The starting design was an 88-residue minibinder set against a DNA-packaging protein from Enterobacterales. Every structure and binding outcome described here was computed, and none was measured.

Target sequence: MIELVTLGEVKDHCRIDGDYSDNDLLGKIRAASSAIIRFCQGSRDKIVDANNRPLESEECSLAREATLRLVTKLYRDPDGATMRDLKQGELPFDVTMLIWDLRLPTIL

Starting binder sequence: SNFDYKKVINFLKKNSPEEYEFLKKMAEHYKKALEAEDEEEIEFSAENIARFLKAVVKKYGLDIPVGDFSKEEEIELADDILEYFEQQ

Predicted structure:
């Protein structure tokens, strides 16, 4: 399982107190992380290592920010358009804006 | 902004309709953030517009000077991009 952001980071961002929602949030973190990696598959080796752990790279920082934004949307509106888009293999536009260039390989 | 964004937009319009339309959608998102007075989303959108344009210059090897943008320069650029599309 890939987890681009930690439970604590999500809780801090969403201002969630306690651990009541921990299992639900972990599920959302894993679903969002998988969707982001799939979108950025051309840059995967710049985002995670061979053990699927986040790297110290600009690409990973962007992917983590995208994941955090996506989890926030799922948390705040779990039955809304974001969940429907994800079930169709689509990402929200504001998430896509952040990581668009990660789909495109750098030519050296 | 001294960045030649018009040359970049004209290139995309002729050579990459998908990226041209993506930039237009980013401008529309920035406009909505302005209308909502959502300062965080305004800065987020402007930062992403600037990053996208720089990536285009690099991707296609365009002979257009580009440097790092301050946050103020990102906002100025986003305003210019929005104004460009509104005049089309």
């Amino acid at each position: 399982m890939i987890e681009l952001v930690t439970l604590g980071e999500v809780k801090d961002h969403c201002r969630i107190d306690g651990d009541y929602s921990d299992n639900d949030l972990l599920g959302k973190i894993r679903a969002a992380s998988s969707a982001i990696i799939r979108f950025c598959q051309g840059s995967r080796d710049k985002i995670v290592d061979a053990n699927n752990r986040p790297l110290e790279s600009e690409e990973c920082s962007l992917a983590r920010e995208a994941t955090l934004r996506l989890v926030t949307k799922l948390y705040r509106d779990p039955d809304g358009a974001t969940m429907r888009d994800l079930k169709q293999g689509e990402l929200p536009f504001d998430v896509t804006m952040l990581i668009w260039d990660l789909r495109l390989p750098t030519i050296l | 902004s001294n960045f030649d964004y018009k040359k970049v937009i004209n290139f995309l319009k002729k050579n990459s309709p998908e990226e041209y339309e993506f930039l237009k959608k980013m401008a529309e998102h920035y406009k909505k953030a302005l209308e909502a007075e959502d300062e965080e989303e305004i800065e987020f959108s402007a930062e992403n517009i600037a990053r996208f344009l720089k990536a285009v210059v690099k991707k296609y090897g365009l002979d257009i000077p580009v440097g790092d943008f301050s946050k103020e320069e990102e906002i100025e650029l986003a305003d210019d991009i929005l104004e460009y599309f509104e005049q089309q």

The binder met the target with its second and third helices. From helix 2, E18, F22, K25, M26 and H29 covered a hydrophobic stretch formed by target F93, T96, M97 and W100. From helix 3, F44, N48, R51 and F52 lay across target L62, R69, D94, M97, L98 and W100. At one end of that helix, binder E41 paired with target R69; at the other, binder A55 and K59 met target D101 and L104.

## Variant 1: K25→R

Binder K25, in helix 2, rested against target F93. The predicted outcome of K25→R was essentially unchanged binding, so the starting design remained the reference, the best design so far. Arginine made the same contact, as might be expected of another long, positive side chain.

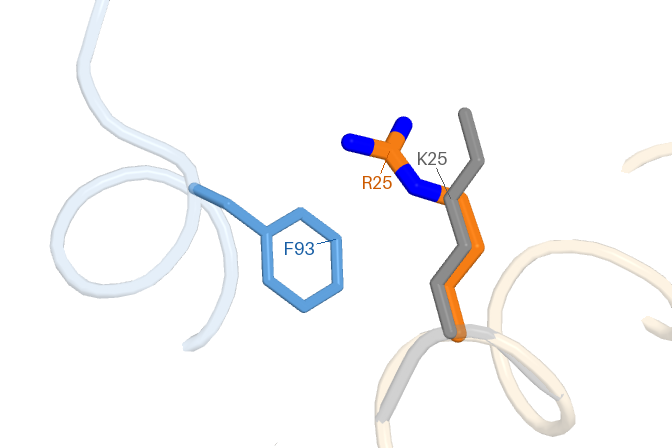
K25→R beside target F93, with the old side chain gray, the new one orange and the target residue blue. Throughout, dashed lines are the polar contacts of just the one model drawn; the discussion ignores those that don't recur across predictions.

## Variant 2: E47→R

Binder E47, in helix 3, had no consistent contact with the target. With E47→R, the binder was expected to bind more tightly, and this became the reference. R47 formed a salt bridge with target E65, so reversing the charge probably recruited an acidic partner that glutamate could not use.

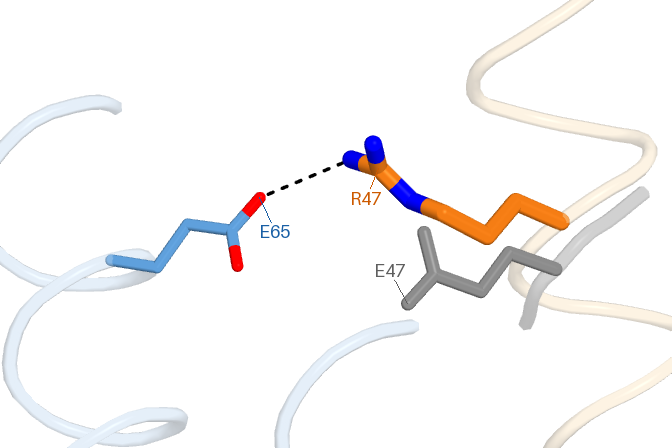
E47→R beside target E65.

## Variant 3: F44→V

The ring of binder F44, in helix 3, lay against target R69, D94, M97 and L98. The predicted interface with F44→V was far worse than the reference's, and the change was dropped. Valine only grazed target R103, the binder shifted, and its M26 and R47 lost target M97 and E65, respectively. A small side chain apparently could not keep the helix seated.

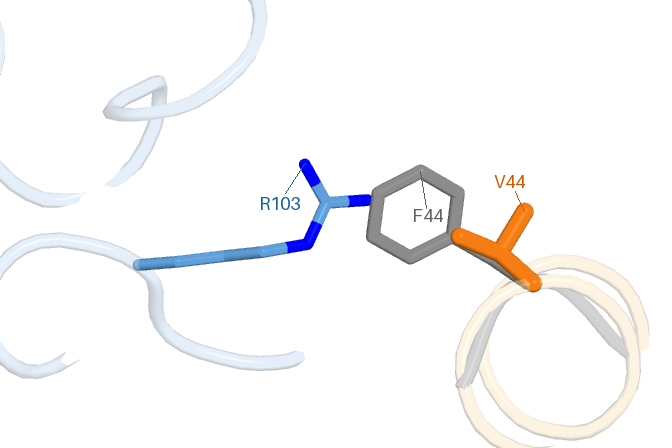
F44→V near target R103, with the earlier binder superimposed on the variant's pose.

## Variant 4: F22→L + R47→M

Binder F22, in helix 2, touched target F93, M97 and W100, while binder R47 paired with target E65. Modelled binding for F22→L + R47→M was weaker than for the reference, and neither change was kept. The binder sat differently, with L22 retaining target M97 and W100 but not F93, and M47 finding no lasting partner. Losing the ring, the salt bridge or both could account for this.

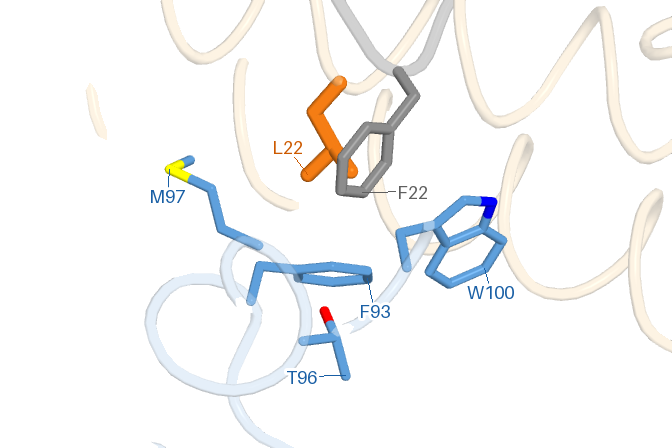
F22→L among target F93, T96, M97 and W100.

## Variant 5: K25→L

Binder K25 lay alongside target F93. Modelled in the complex, the K25→L variant seemed a much weaker binder, and lysine stayed. Leucine still touched target F93, so the contacts do not explain the loss. Since arginine was tolerated, length or positive charge may matter here.

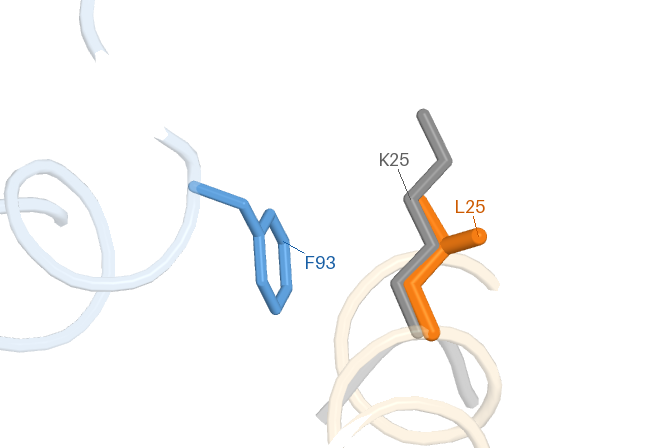
K25→L beside target F93.

## Variant 6: E18→Y + M26→W

In helix 2, binder E18 touched target W100 and paired with R103, while binder M26 met target F93 and M97. The predicted outcome of E18→Y + M26→W was a large loss, and both were discarded. The variant could not be placed reliably on the target. Crowding by tryptophan and removal of the salt bridge are both plausible causes, but neither was tested alone.

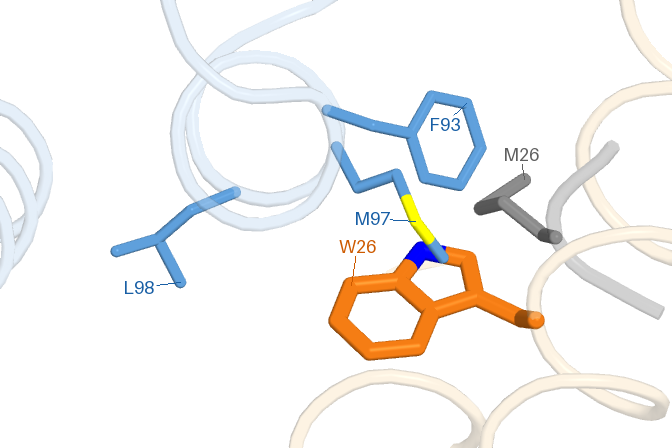
M26→W with target F93, M97 and L98.

## Variant 7: E41→M

Binder E41, in helix 3, formed a salt bridge with target R69 while sitting near the similarly charged target D94. With E41→M, the binder was expected to bind far less tightly, so glutamate was retained. Methionine made no stable contact, although binder R51 gained a bridge to target D101. The attraction to target R69 seems to have outweighed any repulsion from D94.

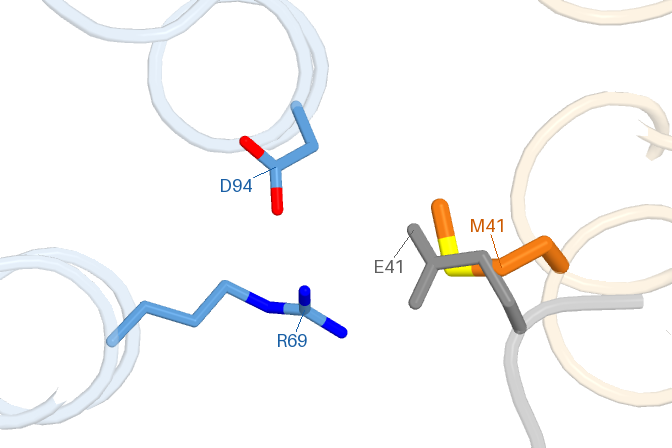
E41→M near target R69 and D94.

## Variant 8: E19→Y + F44→D

Binder E19, in helix 2, sat near another acid, target D101, and binder F44 covered target R69, D94, M97 and L98. The computed interface for E19→Y + F44→D was much poorer, and the reference stood. No dependable binding position emerged. Putting a small, charged group against hydrophobic residues was probably costly, though the tyrosine may have contributed.

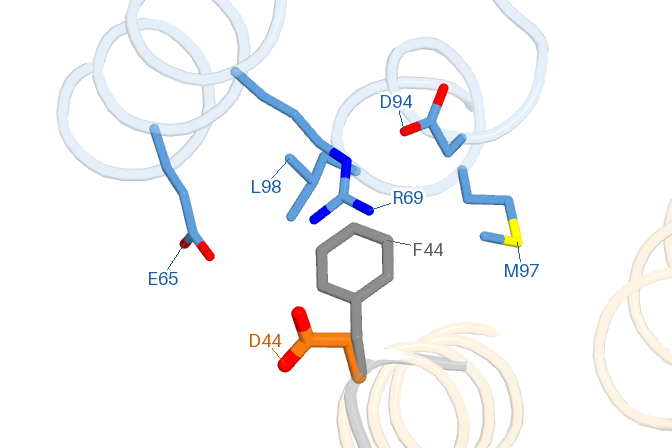
F44→D with target E65, R69, D94, M97 and L98, the variant superimposed on the earlier design's pose.

## Variant 9: F22→I

Binder F22 spanned target F93, M97 and W100. For the F22→I variant, predicted binding was far weaker than the reference's, and the change was rejected. Its placement was too uncertain to assign contacts. Isoleucine is hydrophobic but branches near the backbone, and probably could not reproduce the reach and flat face of the ring.

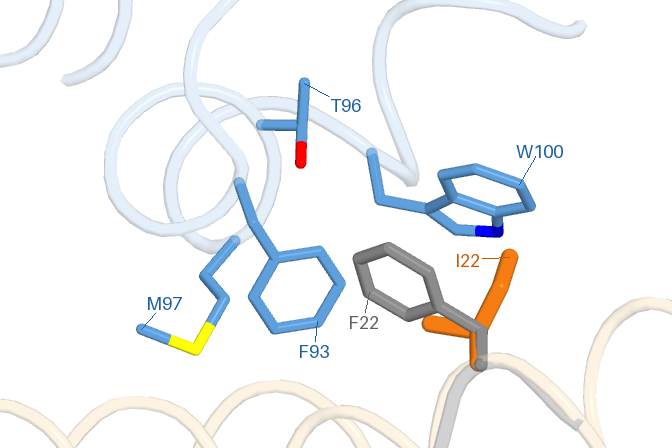
F22→I with target F93, T96, M97 and W100, the variant superimposed on the earlier design's pose.

## Variant 10: F44→I

Binder F44 reached both the charged target pair R69 and D94 and the nonpolar pair M97 and L98. In the model, F44→I appeared to weaken binding greatly, and it was not kept. Isoleucine only brushed target R69, M97 and L98. The binder shifted, its F22 gaining target T96 while its E18 and M26 lost their packing against target W100 and M97. Hydrophobicity alone seemed insufficient at this position.

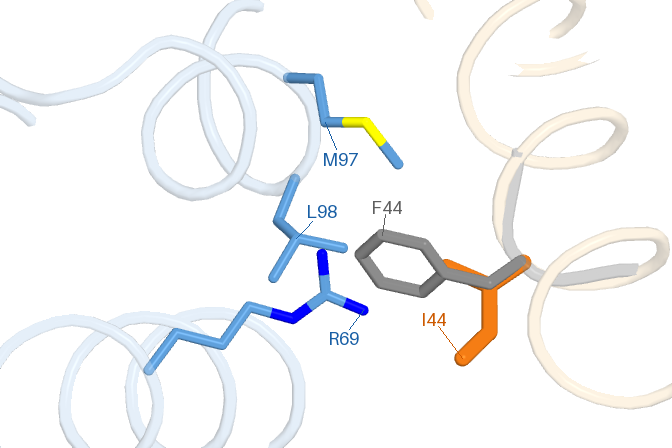
F44→I near target R69, M97 and L98, with the earlier binder superimposed on the variant's pose.

## Variant 11: F44→E

Here glutamate replaced the binder ring that covered target R69, D94, M97 and L98. The computed result of F44→E was a large loss, leaving the reference in place. The binder adopted another pose, in which E44 had no regular partner. Any attraction to target R69 apparently could not make up for the missing aromatic surface.

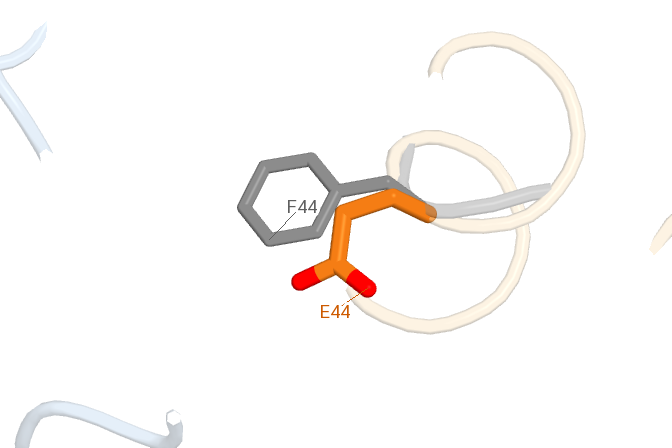
F44→E, with the earlier binder superimposed on the variant's pose and no target residue near enough to draw.

## Variant 12: E41→M + A55→V

In helix 3, binder E41 paired with target R69, and binder A55 just reached target D101. With E41→M + A55→V, binding was expected to be much weaker, and neither was carried forward. M41 only skimmed target R69, while V55 settled against target D101. Binder R51 gained a bridge to that aspartate but left target L62. E41→M had been very costly alone, so the loss says little about valine.

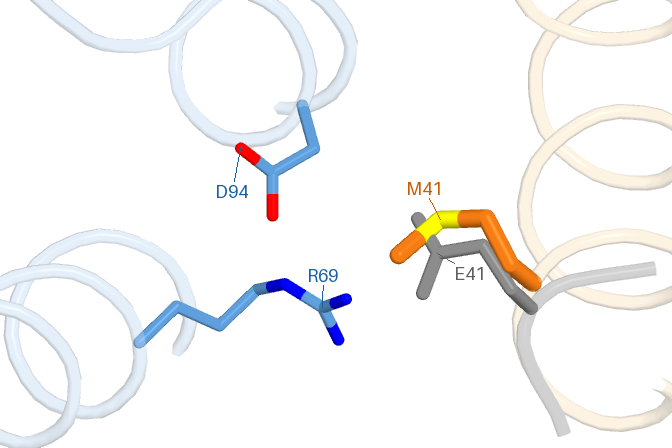
E41→M with target R69 and D94.

## Variant 13: H29→Y

Binder H29, in helix 2, leaned on target F93 and M97. The predicted interface with H29→Y was better, and this variant, which also carried R47, became the reference. Tyrosine kept both contacts and added target D94. Its larger ring probably covered this part of the target helix more fully.

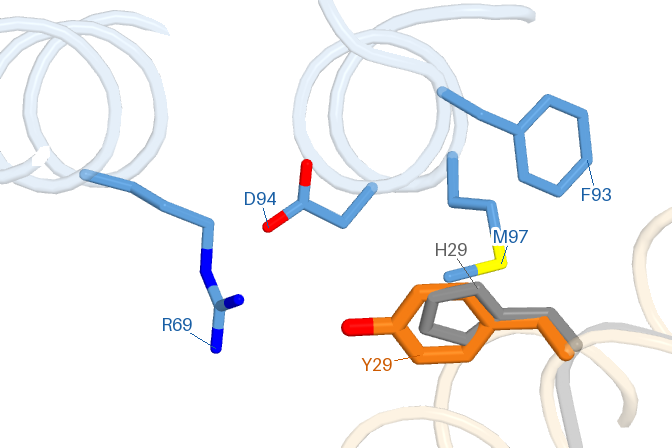
H29→Y among target R69, F93, D94 and M97.

## Variant 14: K25→R

Binder K25 still touched target F93, now with binder Y29 one helical turn away. Modelled binding for K25→R was about level with the reference, so lysine remained. Arginine again met target F93, suggesting that the two basic residues were interchangeable with either neighbour.

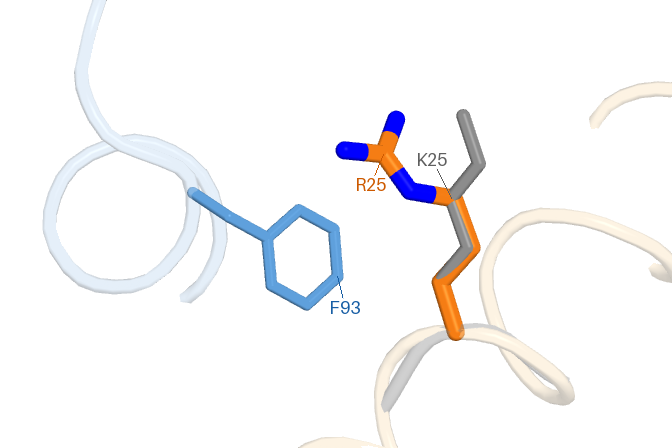
K25→R next to target F93.

## Variant 15: N48→L + K59→R

In helix 3, binder N48 lay on target M97 and L98, and binder K59 made slight contact with target L104. As modelled, the N48→L + K59→R variant seemed a stronger binder and became the reference. L48 kept the same partners, and R59 rested more fully on target L104. Binder R51 exchanged its hydrogen bond to the target L98 backbone for salt bridges with target E58 and D101. Leucine plausibly suited its nonpolar neighbours better than an amide did, but the gain cannot be assigned to either change.

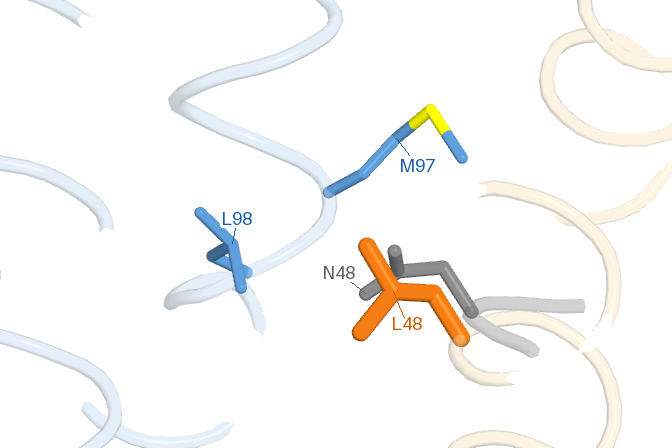
N48→L against target M97 and L98.

## Variant 16: A55→T

Binder A55 lightly touched target D101. A55→T had no clear effect on predicted binding and was not adopted. Threonine made fuller contact with that aspartate, but extra packing against a charged side chain apparently offered little here.

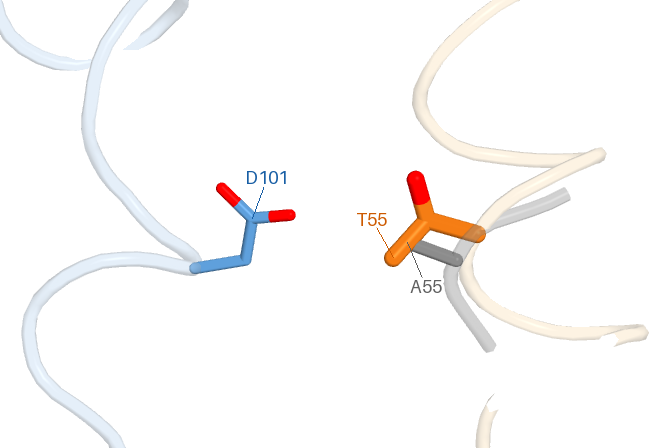
A55→T beside target D101.

## Variant 17: E19→D + E74→Q

Binder E19 grazed target W100, while binder E74, in helix 4, had no persistent target contact. With E19→D + E74→Q, the binder was expected to bind more tightly, and both entered the reference. D19 formed a hydrogen bond with target W100 and a salt bridge with R103, whereas Q74 remained unengaged. Binder R59 gained a hydrogen bond to the target P105 backbone, and binder R51 lost its bridge to target E58. The contacts suggest that the shorter acid was better positioned, although neither change was isolated.

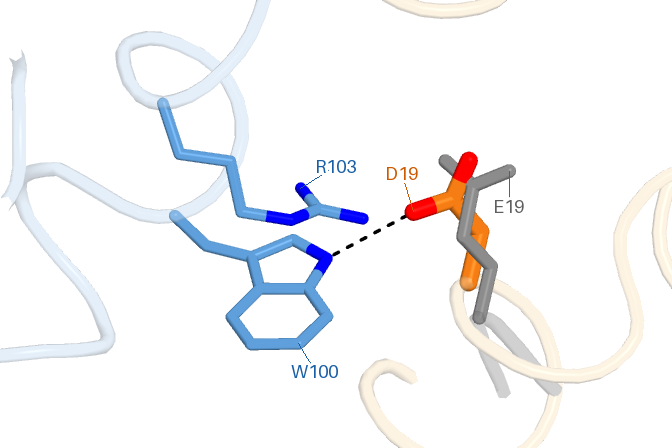
E19→D with target W100 and R103.

## Variant 18: R51→H

Binder R51, in helix 3, lay against target L62 and paired with target D101. The predicted interface with R51→H was roughly equal to the reference's, and arginine stayed. Histidine only brushed target E58 and L62, but target D101 gained packing from binder A55 and a salt bridge from binder R59. These may have compensated for the lost contacts.

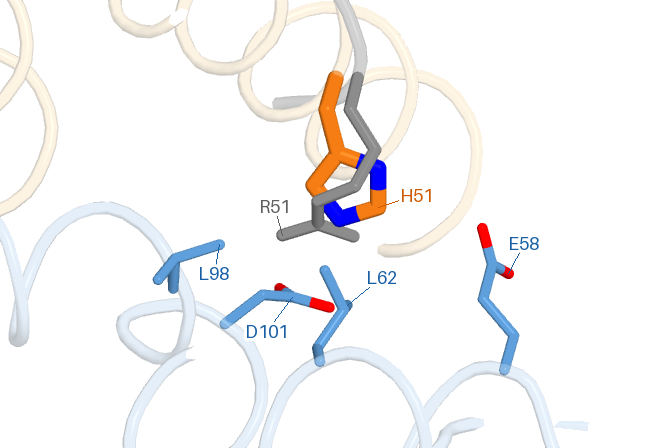
R51→H among target E58, L62, L98 and D101.

## The resulting design

The best design was variant 17, carrying E19→D + H29→Y + E47→R + N48→L + K59→R + E74→Q. It was predicted to bind far better than the starting design, and its interface was modelled with confidence.

Final binder sequence: SNFDYKKVINFLKKNSPEDYEFLKKMAEYYKKALEAEDEEEIEFSARLIARFLKAVVKRYGLDIPVGDFSKEEQIELADDILEYFEQQ

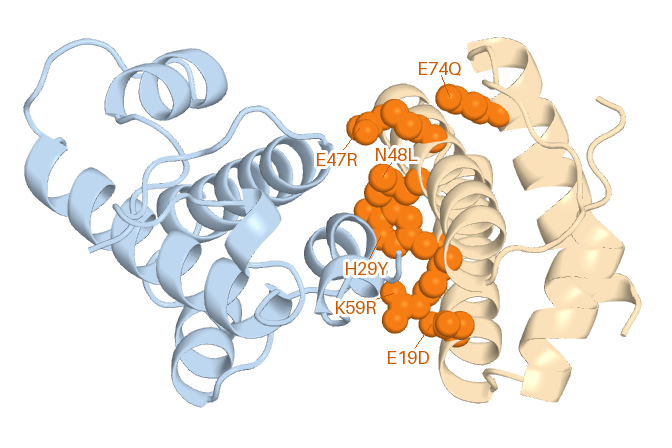
The whole final complex, with the target pale blue, the binder pale orange and side chains that differ from the start as orange spheres.

## What the target wants from a binder

The predictions favored an aromatic core over target F93, M97, L98 and W100. Binder F44 and F22 appeared to anchor it, since every variant replacing either fared worse. Tyrosine was preferred to histidine at binder position 29. Binder M26, L48 and F52 completed this surface, though their individual contributions were not established.

Around that core, the predictions favored complementary charges: binder E41 facing target R69, binder R47 facing target E65 and, less certainly, binder E18 and D19 facing target R103. Binder position 25 accepted lysine or arginine. Binder R59 reached the target loop at L104 to I107, but was only tried together with L48. Histidine at binder position 51 and threonine at 55 were tolerated without gain.

The predictions argued against branched aliphatic or acidic residues at binder position 44, isoleucine at 22, leucine at 25, and giving up the salt bridge at 41 to remove a nearby repulsion. They favored keeping the central rings in place while extending their coverage and pairing the target's surrounding charges.